Biochemist: An isoleucine on a helix of our target, a putative quinol monooxygenase from an unclassified Mesorhizobium, sits ringed by valines and leucines of the starting nanobody. Both chains are numbered sequentially, without an antibody scheme.

Target: MSTRVVDSQFPQASPWGAQGYALIVKLHAVAGMENALERLLMSVVEPTRAEPGCVFYQLNRDIVNPGIFHFYEVYKNRDAFLAHLATPYIRTLLIALQPYLAMDNEMVFLSPCGAMHA

Starting nanobody: QVQLVESGGGSVQAGGSLRLSCAASGSTISDYVLAWFRQAPGKGREGVAVIGETTFYYDAVKGRFTISQDNAKNTLYLQMNSLKPEDTAMYYCAAVRKEDVTNYSNLRGLLKYWGQGTQVTVSS

A model of the two together, with the target as the first chain:
């Protein structure tokens, strides 16, 4: 499977011009695995923030449903997001997540409105 | 299409060691992310270790188990040291092509290829 085929899974960047390609990723932990999932997800935060195309990357635990996690992620553009997915640590993460996930991840793709706050 | 066959299981006393092998055929394992999983009777399948460009060990085995691969022999290994009775399980190797790891439409089903398993029994 080439990266060209995988690219169809992710919406094109908006043509009307906000600078960035953002998303929220929702992850559902299997009961009893919440802390182990958090540790695993935290292991990719520093490497991701060091990527030249990463603008913002924050793991959050849902206040009401503590077995739910939300990543808020912003990349310079869609290609930067795709480059993030191709890194060795994300490829390993996606497999290592398998025992911790109660369901497939949910993603909402976003175009930032106006200028990004630094 | 890769086929995977595990071997090297057996019975051992607590504190002992075993080395599991997973022989692959039909494809070159260097193109895959590979993993070991295990399942004890009456329990769900749980992760042991993952190897691709980097490695990952699940908490229960960190510092005791080592995952490795020999591309020339097309074989995945699991070195298991300091074995405990809690390690008793059927051990499975599993694989997914590296290029397929980014398939987010079926994330939990990414590990498509599985061996039949090899039994490890650790007695007190």
């Amino acid at each position: 499977m080439s990266t060209r085929v995988v690219d169809s899974q992710f919406p094109q960047a908006s043509p009307w011009g906000a600078q960035g390609y953002a998303l929220i990723v929702k992850l559902h932990a299997v009961a009893g695995m919440e802390n182990a999932l958090e540790r695993l997800l935290m292991s990719v935060v520093e490497p991701t923030r060091a990527e030249p195309g990463c603008v913002f990357y924050q793991l959050n635990r849902d206040i009401v449903n503590p077995g739910i996690f939300h990543f808020y992620e912003v990349y310079k553009n869609r290609d930067a997001f795709l480059a993030h997915l191709a890194t060795p640590y994300i490829r390993t993460l996606l497999i290592a997540l398998q025992p911790y996930l109660a369901m497939d991840n949910e993603m909402v793709f976003l175009s930032p409105c106006g200028a990004m706050h630094a | 299409q890769v086929q995977l066959v595990e071997s090297g299981g057996g019975s051992v006393q607590a504190g002992g060691s075993l080395r599991l092998s997973c022989a692959a055929s039909g494809s070159t394992i260097s193109d895959y992310v590979l993993a070991w999983f295990r399942q004890a009777p009456g329990k769900g399948r749980e992760g042991v270790a993952v190897i691709g460009e980097t490695t990952f060990y699940y908490d229960a085995v960190k510092g005791r188990f080592t995952i490795s691969q020999d591309n020339a022999k097309n074989t995945l290994y699991l070195q298991m040291n300091s074995l405990k009775p809690e390690d008793t399980a059927m051990y499975y190797c599993a694989a997914v092509r590296k290029e397929d790891v980014t398939n987010y439409s079926n994330l939990r089903g990414l590990l498509k290829y599985w061996g039949q398993g090899t039994q490890v029994t650790v007695s007190s």

Structural biologist: That is the target's Ile95. The binder's CDR2 lies along the same helix, while CDR3 reaches the target's loops around Gln9 and Asp104. All structures and binding effects here are computed, not measured.

Biochemist: The starting design is our baseline, then. What does L110D do in CDR3?

Structural biologist: The binder's Leu110 rests against the target's Ile95. With aspartate, predicted binding is much weaker, and no reliable pose emerges. A charge is probably costly beside that greasy side chain.

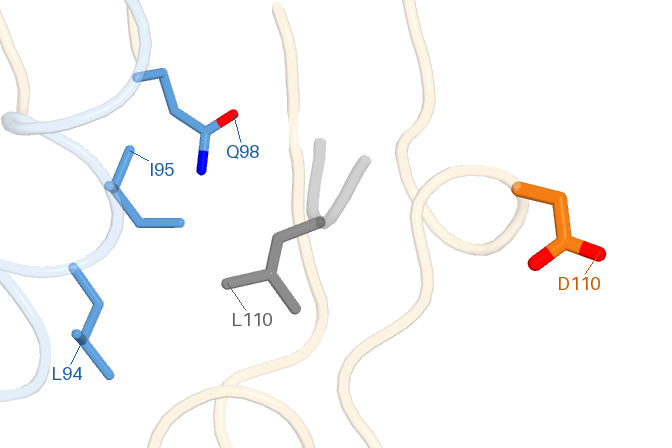
L110D near the target's Leu94, Ile95 and Gln98, with the old side chain gray, the new one orange and target residues blue. Dashes in these pictures mark polar contacts in a single prediction; some don't hold up in repeat predictions, and the text doesn't count them.

Biochemist: What about Y58F with N103S?

Structural biologist: Tyr58 in CDR2 hydrogen-bonds to the backbone of the target's Ala96 and lies against Ala96, Pro99 and Tyr100; Asn103 in CDR3 grazes the target's Gln9. The pair is computed to be strongly unfavorable. Phe58 loses the hydrogen bond and Pro99, while Ser103 stays peripheral. I suspect the missing hydroxyl, though it isn't isolated.

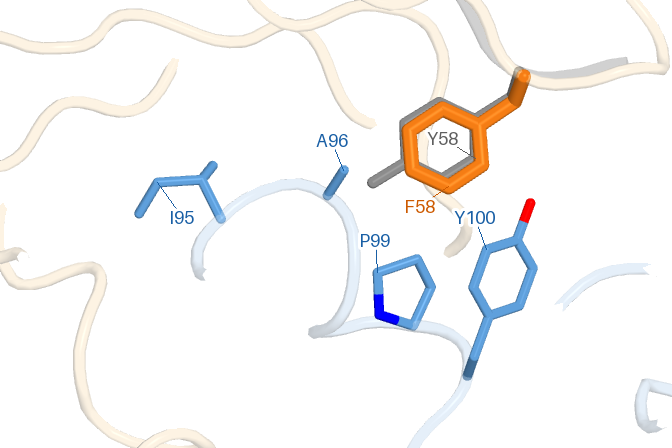
Y58F beside the target's Ala96, Pro99 and Tyr100.

Biochemist: And E99I with R108Y, both in CDR3?

Structural biologist: Glu99 has no lasting contact. Arg108 runs along the target's Leu101 to Asp104, bonding to the Ala102 backbone and, through its own backbone, to Asp104. Predicted binding is weaker. Tyr108 keeps the packing but loses the Ala102 bond, and Ile99 stays clear of the target. Either substitution could be responsible.

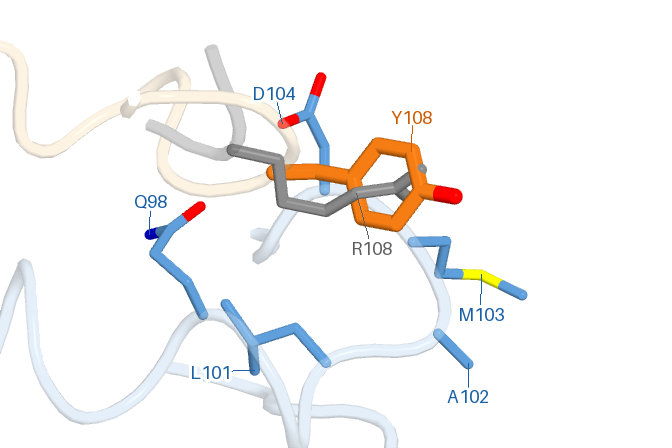
R108Y along the target's Leu101 to Asp104.

Biochemist: Suppose a candidate combines Y58F, D59G and R108M.

Structural biologist: Besides the tyrosine and arginine contacts, that involves Asp59 in CDR2, salt-bridged to the target's Arg39. It is computed to be very unfavorable. Phe58 and Met108 still pack, but both side-chain hydrogen bonds and the salt bridge vanish. Packing apparently cannot replace them all.

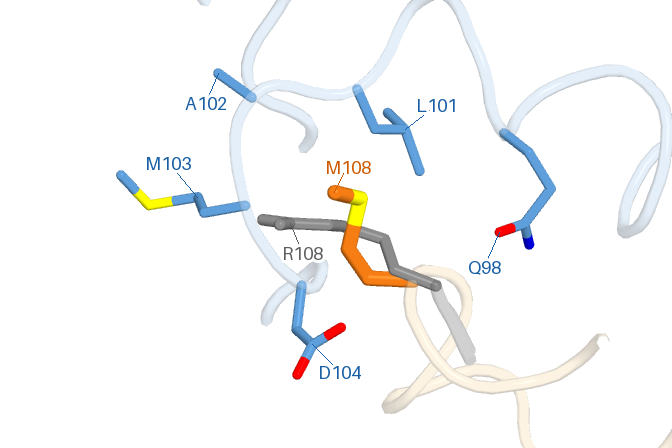
R108M along the target's Leu101 to Asp104.

Biochemist: How does Y58I with L110S fare?

Structural biologist: The originals touch the target's Ala96 and Ile95, respectively. Predicted binding is far weaker, and the binder finds no dependable placement. Shrinking both side chains plausibly removes too much of the grip on that helix.

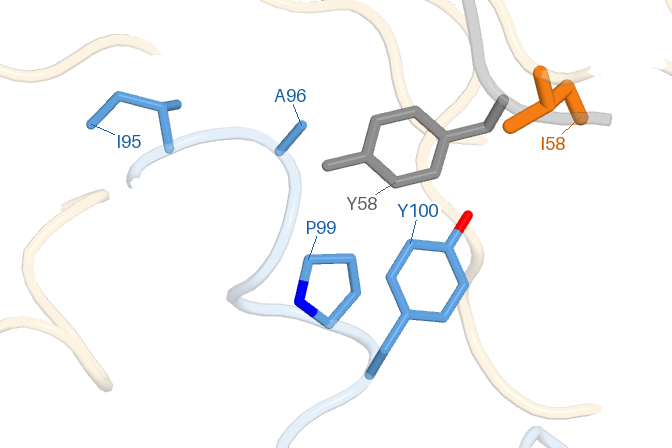
Y58I near the target's Ile95, Ala96, Pro99 and Tyr100.

Biochemist: What happens with R108I alone?

Structural biologist: Arg108, again, follows the target's Leu101 to Asp104. Predicted binding is essentially unchanged, so the baseline stays. Ile108 loses Ala102 but keeps the other packing and its backbone bond to Asp104. The arginine side chain seems dispensable.

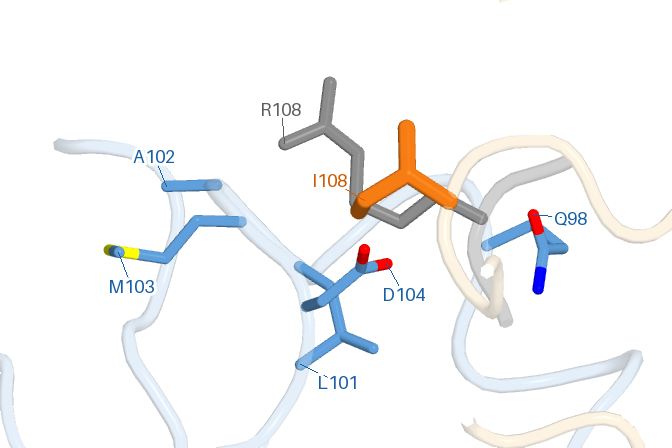
R108I along the target's Leu101 to Asp104.

Biochemist: And T54N, in CDR2?

Structural biologist: Thr54 hydrogen-bonds to the target's Thr92. The substitution is computed to be neutral and isn't kept. Asn54 preserves the bond and adds contact with the target's Pro88, so either small polar residue seems to serve.

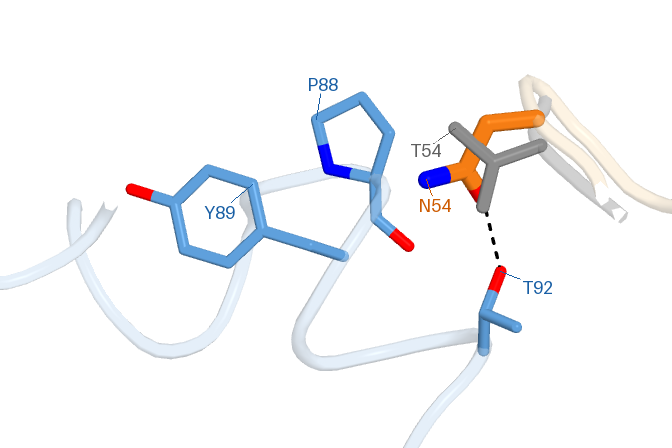
T54N beside the target's Pro88, Tyr89 and Thr92.

Biochemist: Take V101W, L107M and R108N together.

Structural biologist: In CDR3, Val101 touches the target's Arg91 and Leu94, Leu107 meets its Leu94, Leu101 and Asn105, and Arg108 follows the loop. Predicted binding is markedly weaker. Trp101 adds the target's Leu85, but the binder's Met107 loses Asn105, and Asn108 retains only its backbone bond. Thinner packing along the loop may be the cost.

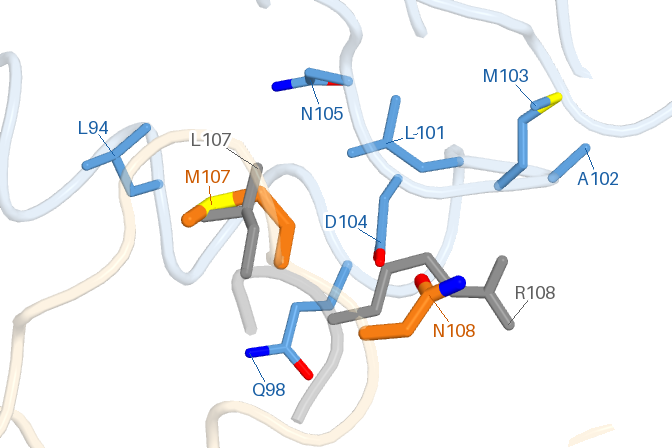
L107M and R108N near the target's Leu94, Gln98 and Leu101 to Asn105.

Biochemist: What of N103A, N106H and L107F?

Structural biologist: The binder's Asn103 and Asn106 only brush the target's Gln9 and Asp104, respectively; Leu107 has that packing plus a backbone bond to Gln98. The combination is computed to be unfavorable. Phe107 keeps the same partners, His106 stays marginal and Ala103 reaches the target's Leu85, while Arg108 slips off Leu101. These contacts don't clearly explain the loss.

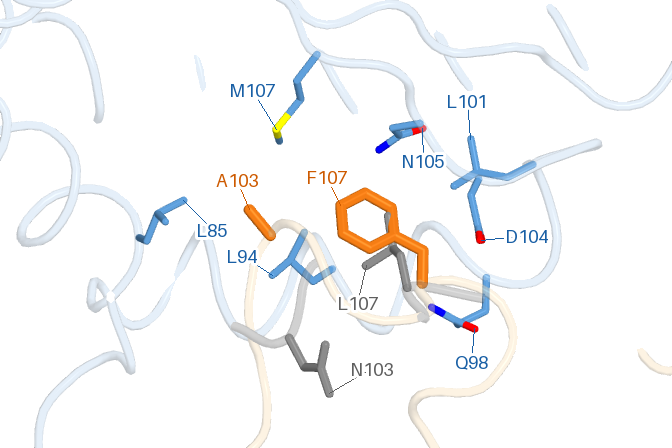
L107F and N103A near the target's Leu85, Leu94, Leu101 and Asn105.

Biochemist: What does S105P do?

Structural biologist: Ser105 in CDR3 bonds through its backbone to the target's Gln9. With proline, predicted binding is stronger, making this the baseline. Pro105 trades that bond for packing against the target's Gln9 and Phe10 and a backbone bond to its Asn105. The binder's Leu107 also gains the target's Leu97 and a backbone bond to Asn105. Proline restricts the backbone, perhaps holding CDR3 in a better-fitting shape.

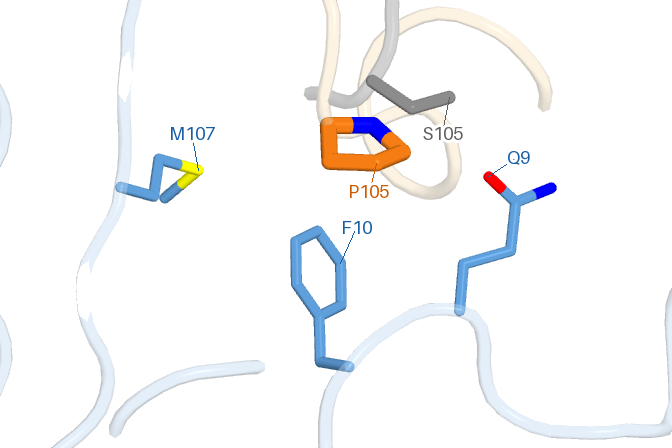
S105P near the target's Gln9, Phe10 and Met107.

Biochemist: On that baseline, what about N103K with L107W?

Structural biologist: Asn103 skims the target's Gln9 and Phe10; Leu107 sits against its Leu94, Leu97, Leu101 and Asn105. The pair is computed to be favorable, and both substitutions carry forward. Trp107 gives up Leu101 but reaches Val25, Leu27 and Met107 on the target's strands, and the binder's Arg108 now salt-bridges Asp104. Lys103 remains peripheral. The large indole probably fills a hydrophobic pocket, although it is never tested alone.

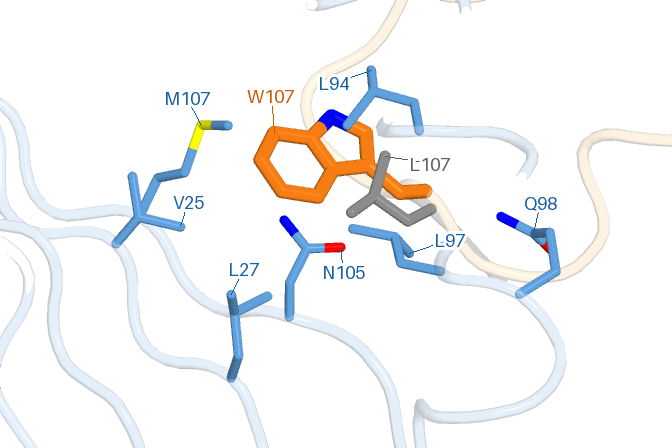
L107W among the target's Val25, Leu27, Leu94, Leu97 and Met107.

Biochemist: And Y58R with R108K?

Structural biologist: Tyr58 still bonds to the target's Ala96, and Arg108 has its salt bridge. Predicted binding is much weaker. Arg58 merely grazes the target's Tyr100, while Lys108 bonds to the Leu101 backbone and loses the bridge. Since position 108 tolerated isoleucine earlier, losing the tyrosine is the likelier cause.

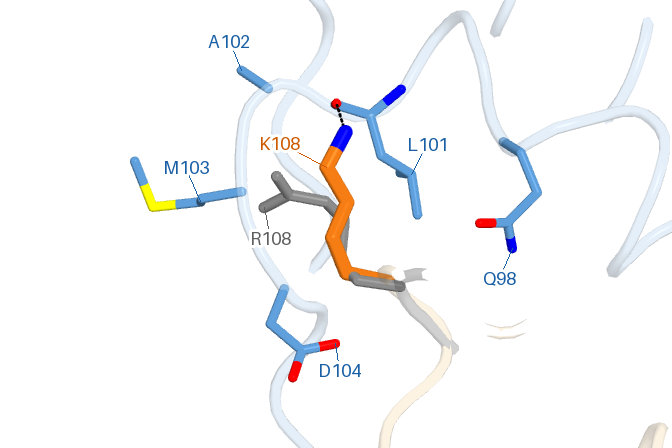
R108K along the target's Leu101 to Asp104.

Biochemist: How about G52D with Y104T?

Structural biologist: Gly52 in CDR2 makes no regular contact, and Tyr104 in CDR3 now leans on the target's Gln9. Predicted binding hardly moves, so neither is adopted. Asp52 forms a salt bridge to the target's Arg91, but Thr104 makes little contact and the binder's Thr54 loses its hydrogen bond. Gains and losses may cancel.

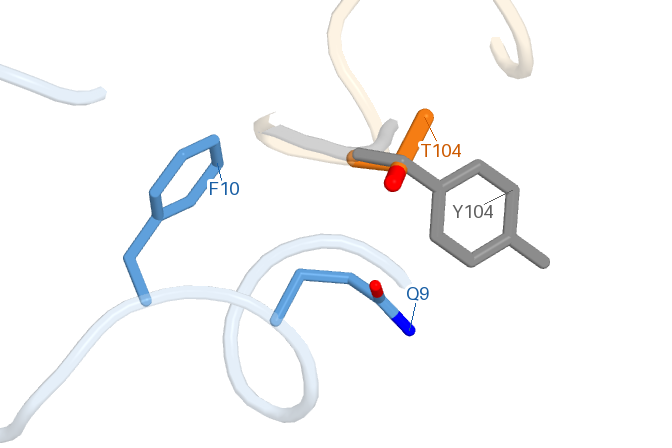
Y104T beside the target's Gln9 and Phe10.

Biochemist: What does V101I do by itself?

Structural biologist: Val101 here touches the target's Arg91, Leu94 and Ile95. The substitution is computed to be neutral, leaving the baseline in place. Ile101 keeps Arg91 and Leu94 but not Ile95; the extra carbon appears to add nothing.

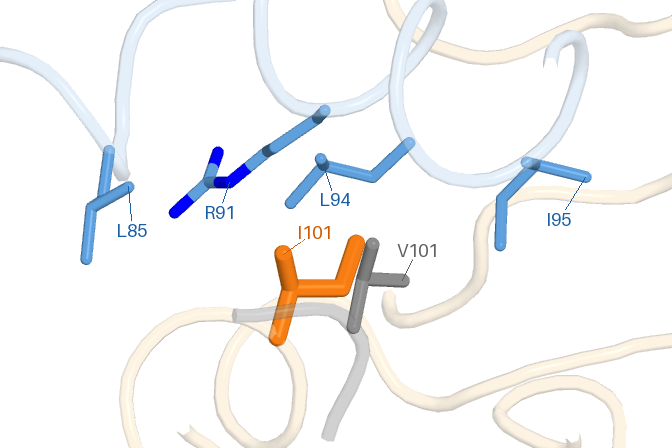
V101I near the target's Leu85, Arg91, Leu94 and Ile95.

Biochemist: And V96A, V101I and Y104T together?

Structural biologist: Val96 in CDR3 touches the target's Ile95, Val101 the same helix, and Tyr104 its Gln9. Predicted binding is stronger, and all three join the baseline. The binder's Ala96 still meets Ile95, Ile101 shifts to Leu85 and Arg91, Thr104 is marginal, and Thr102 gains a backbone bond to the target's Ser8. Smaller side chains at 96 and 104 may let CDR3 resettle, but no single substitution can take the credit.

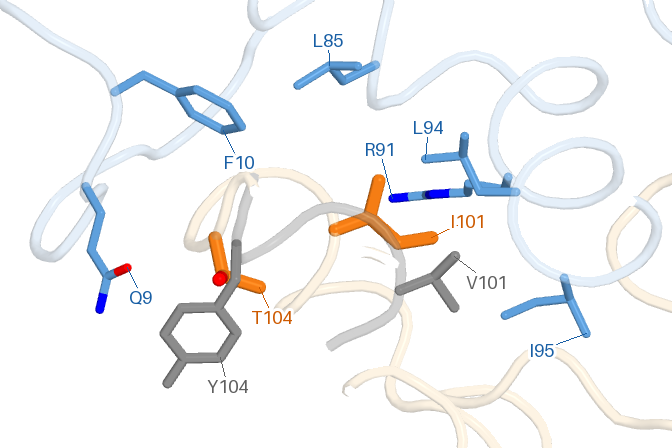
V101I and Y104T near the target's Gln9, Phe10, Leu85 and Arg91.

Biochemist: What about R108Q there?

Structural biologist: Arg108 now bonds to the backbone of the target's Ala102 and Met103 and salt-bridges Asp104. Predicted binding is about the same with glutamine, so arginine stays. Gln108 keeps the Met103 bond and packs against Asp104, again suggesting the charge is optional.

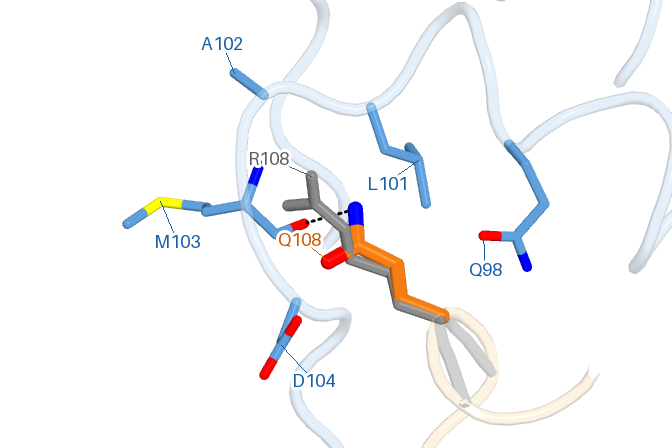
R108Q along the target's Leu101 to Asp104.

Biochemist: Consider Y58F, N106R and L111P.

Structural biologist: Tyr58 holds its bond to the target's Ala96. In CDR3, Asn106 brushes the target's Asp104 and Asn105, and Leu111 covers its Ile95 and Gln98. This candidate is computed to be unfavorable. Arg106 gains a salt bridge to Asp104, but Phe58 lacks the hydrogen bond and Pro111 largely withdraws. The losses on the helix probably outweigh the new charge pair.

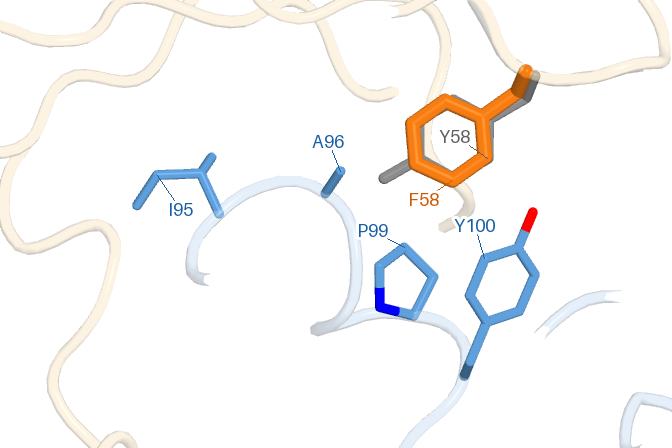
Y58F beside the target's Ala96, Pro99 and Tyr100.

Biochemist: And V50S, F56M and P105F?

Structural biologist: In CDR2, Val50 contacts the target's Thr92, Ile95 and Ala96, and Phe56 its Leu40 and Ala96; Pro105 lies against its Gln9 and Phe10. Predicted binding is far weaker. Ser50 scarcely reaches the helix, Met56 moves to the target's Thr92 and Leu93, and Phe105 adds its Phe109. Poorer CDR2 packing, a looser CDR3 or both could account for it.

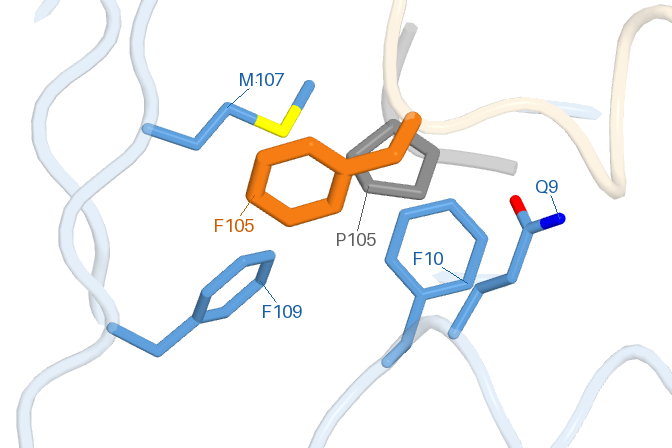
P105F near the target's Gln9, Phe10, Met107 and Phe109.

Biochemist: Which design comes out best?

Structural biologist: The one carrying V96A, V101I, N103K, Y104T, S105P and L107W. Its interface is confidently modelled, and predicted binding is far stronger than at the start.

Final nanobody: QVQLVESGGGSVQAGGSLRLSCAASGSTISDYVLAWFRQAPGKGREGVAVIGETTFYYDAVKGRFTISQDNAKNTLYLQMNSLKPEDTAMYYCAAARKEDITKTPNWRGLLKYWGQGTQVTVSS

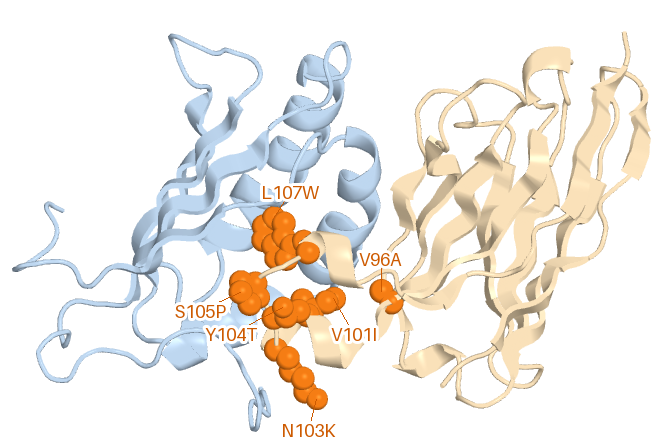
The final complex, with the target pale blue, the binder pale orange and side chains that differ from the start as orange spheres.

Biochemist: So what does this target want from a binder?

Structural biologist: The predictions favor hydrophobic cover around the target's Ile95 and Ala96, supplied by the binder's Val50, Phe56, Leu110 and Leu111. They favor tyrosine at 58, bonded to the helix backbone; every candidate replacing it loses ground, though always alongside other substitutions. In CDR3 they favor proline at 105 and, with less certain credit, tryptophan at 107, reaching the target's Val25 and Leu27.

Around that core, the binder's Glu53 and Asp59 pair with the target's Arg91 and Arg39, and threonine or asparagine at 54 bonds to its Thr92. Position 108 is permissive, and an added salt bridge guarantees nothing. Avoid aspartate at 110 and, more tentatively, small polar residues in place of the hydrophobic side chains that cover Ile95.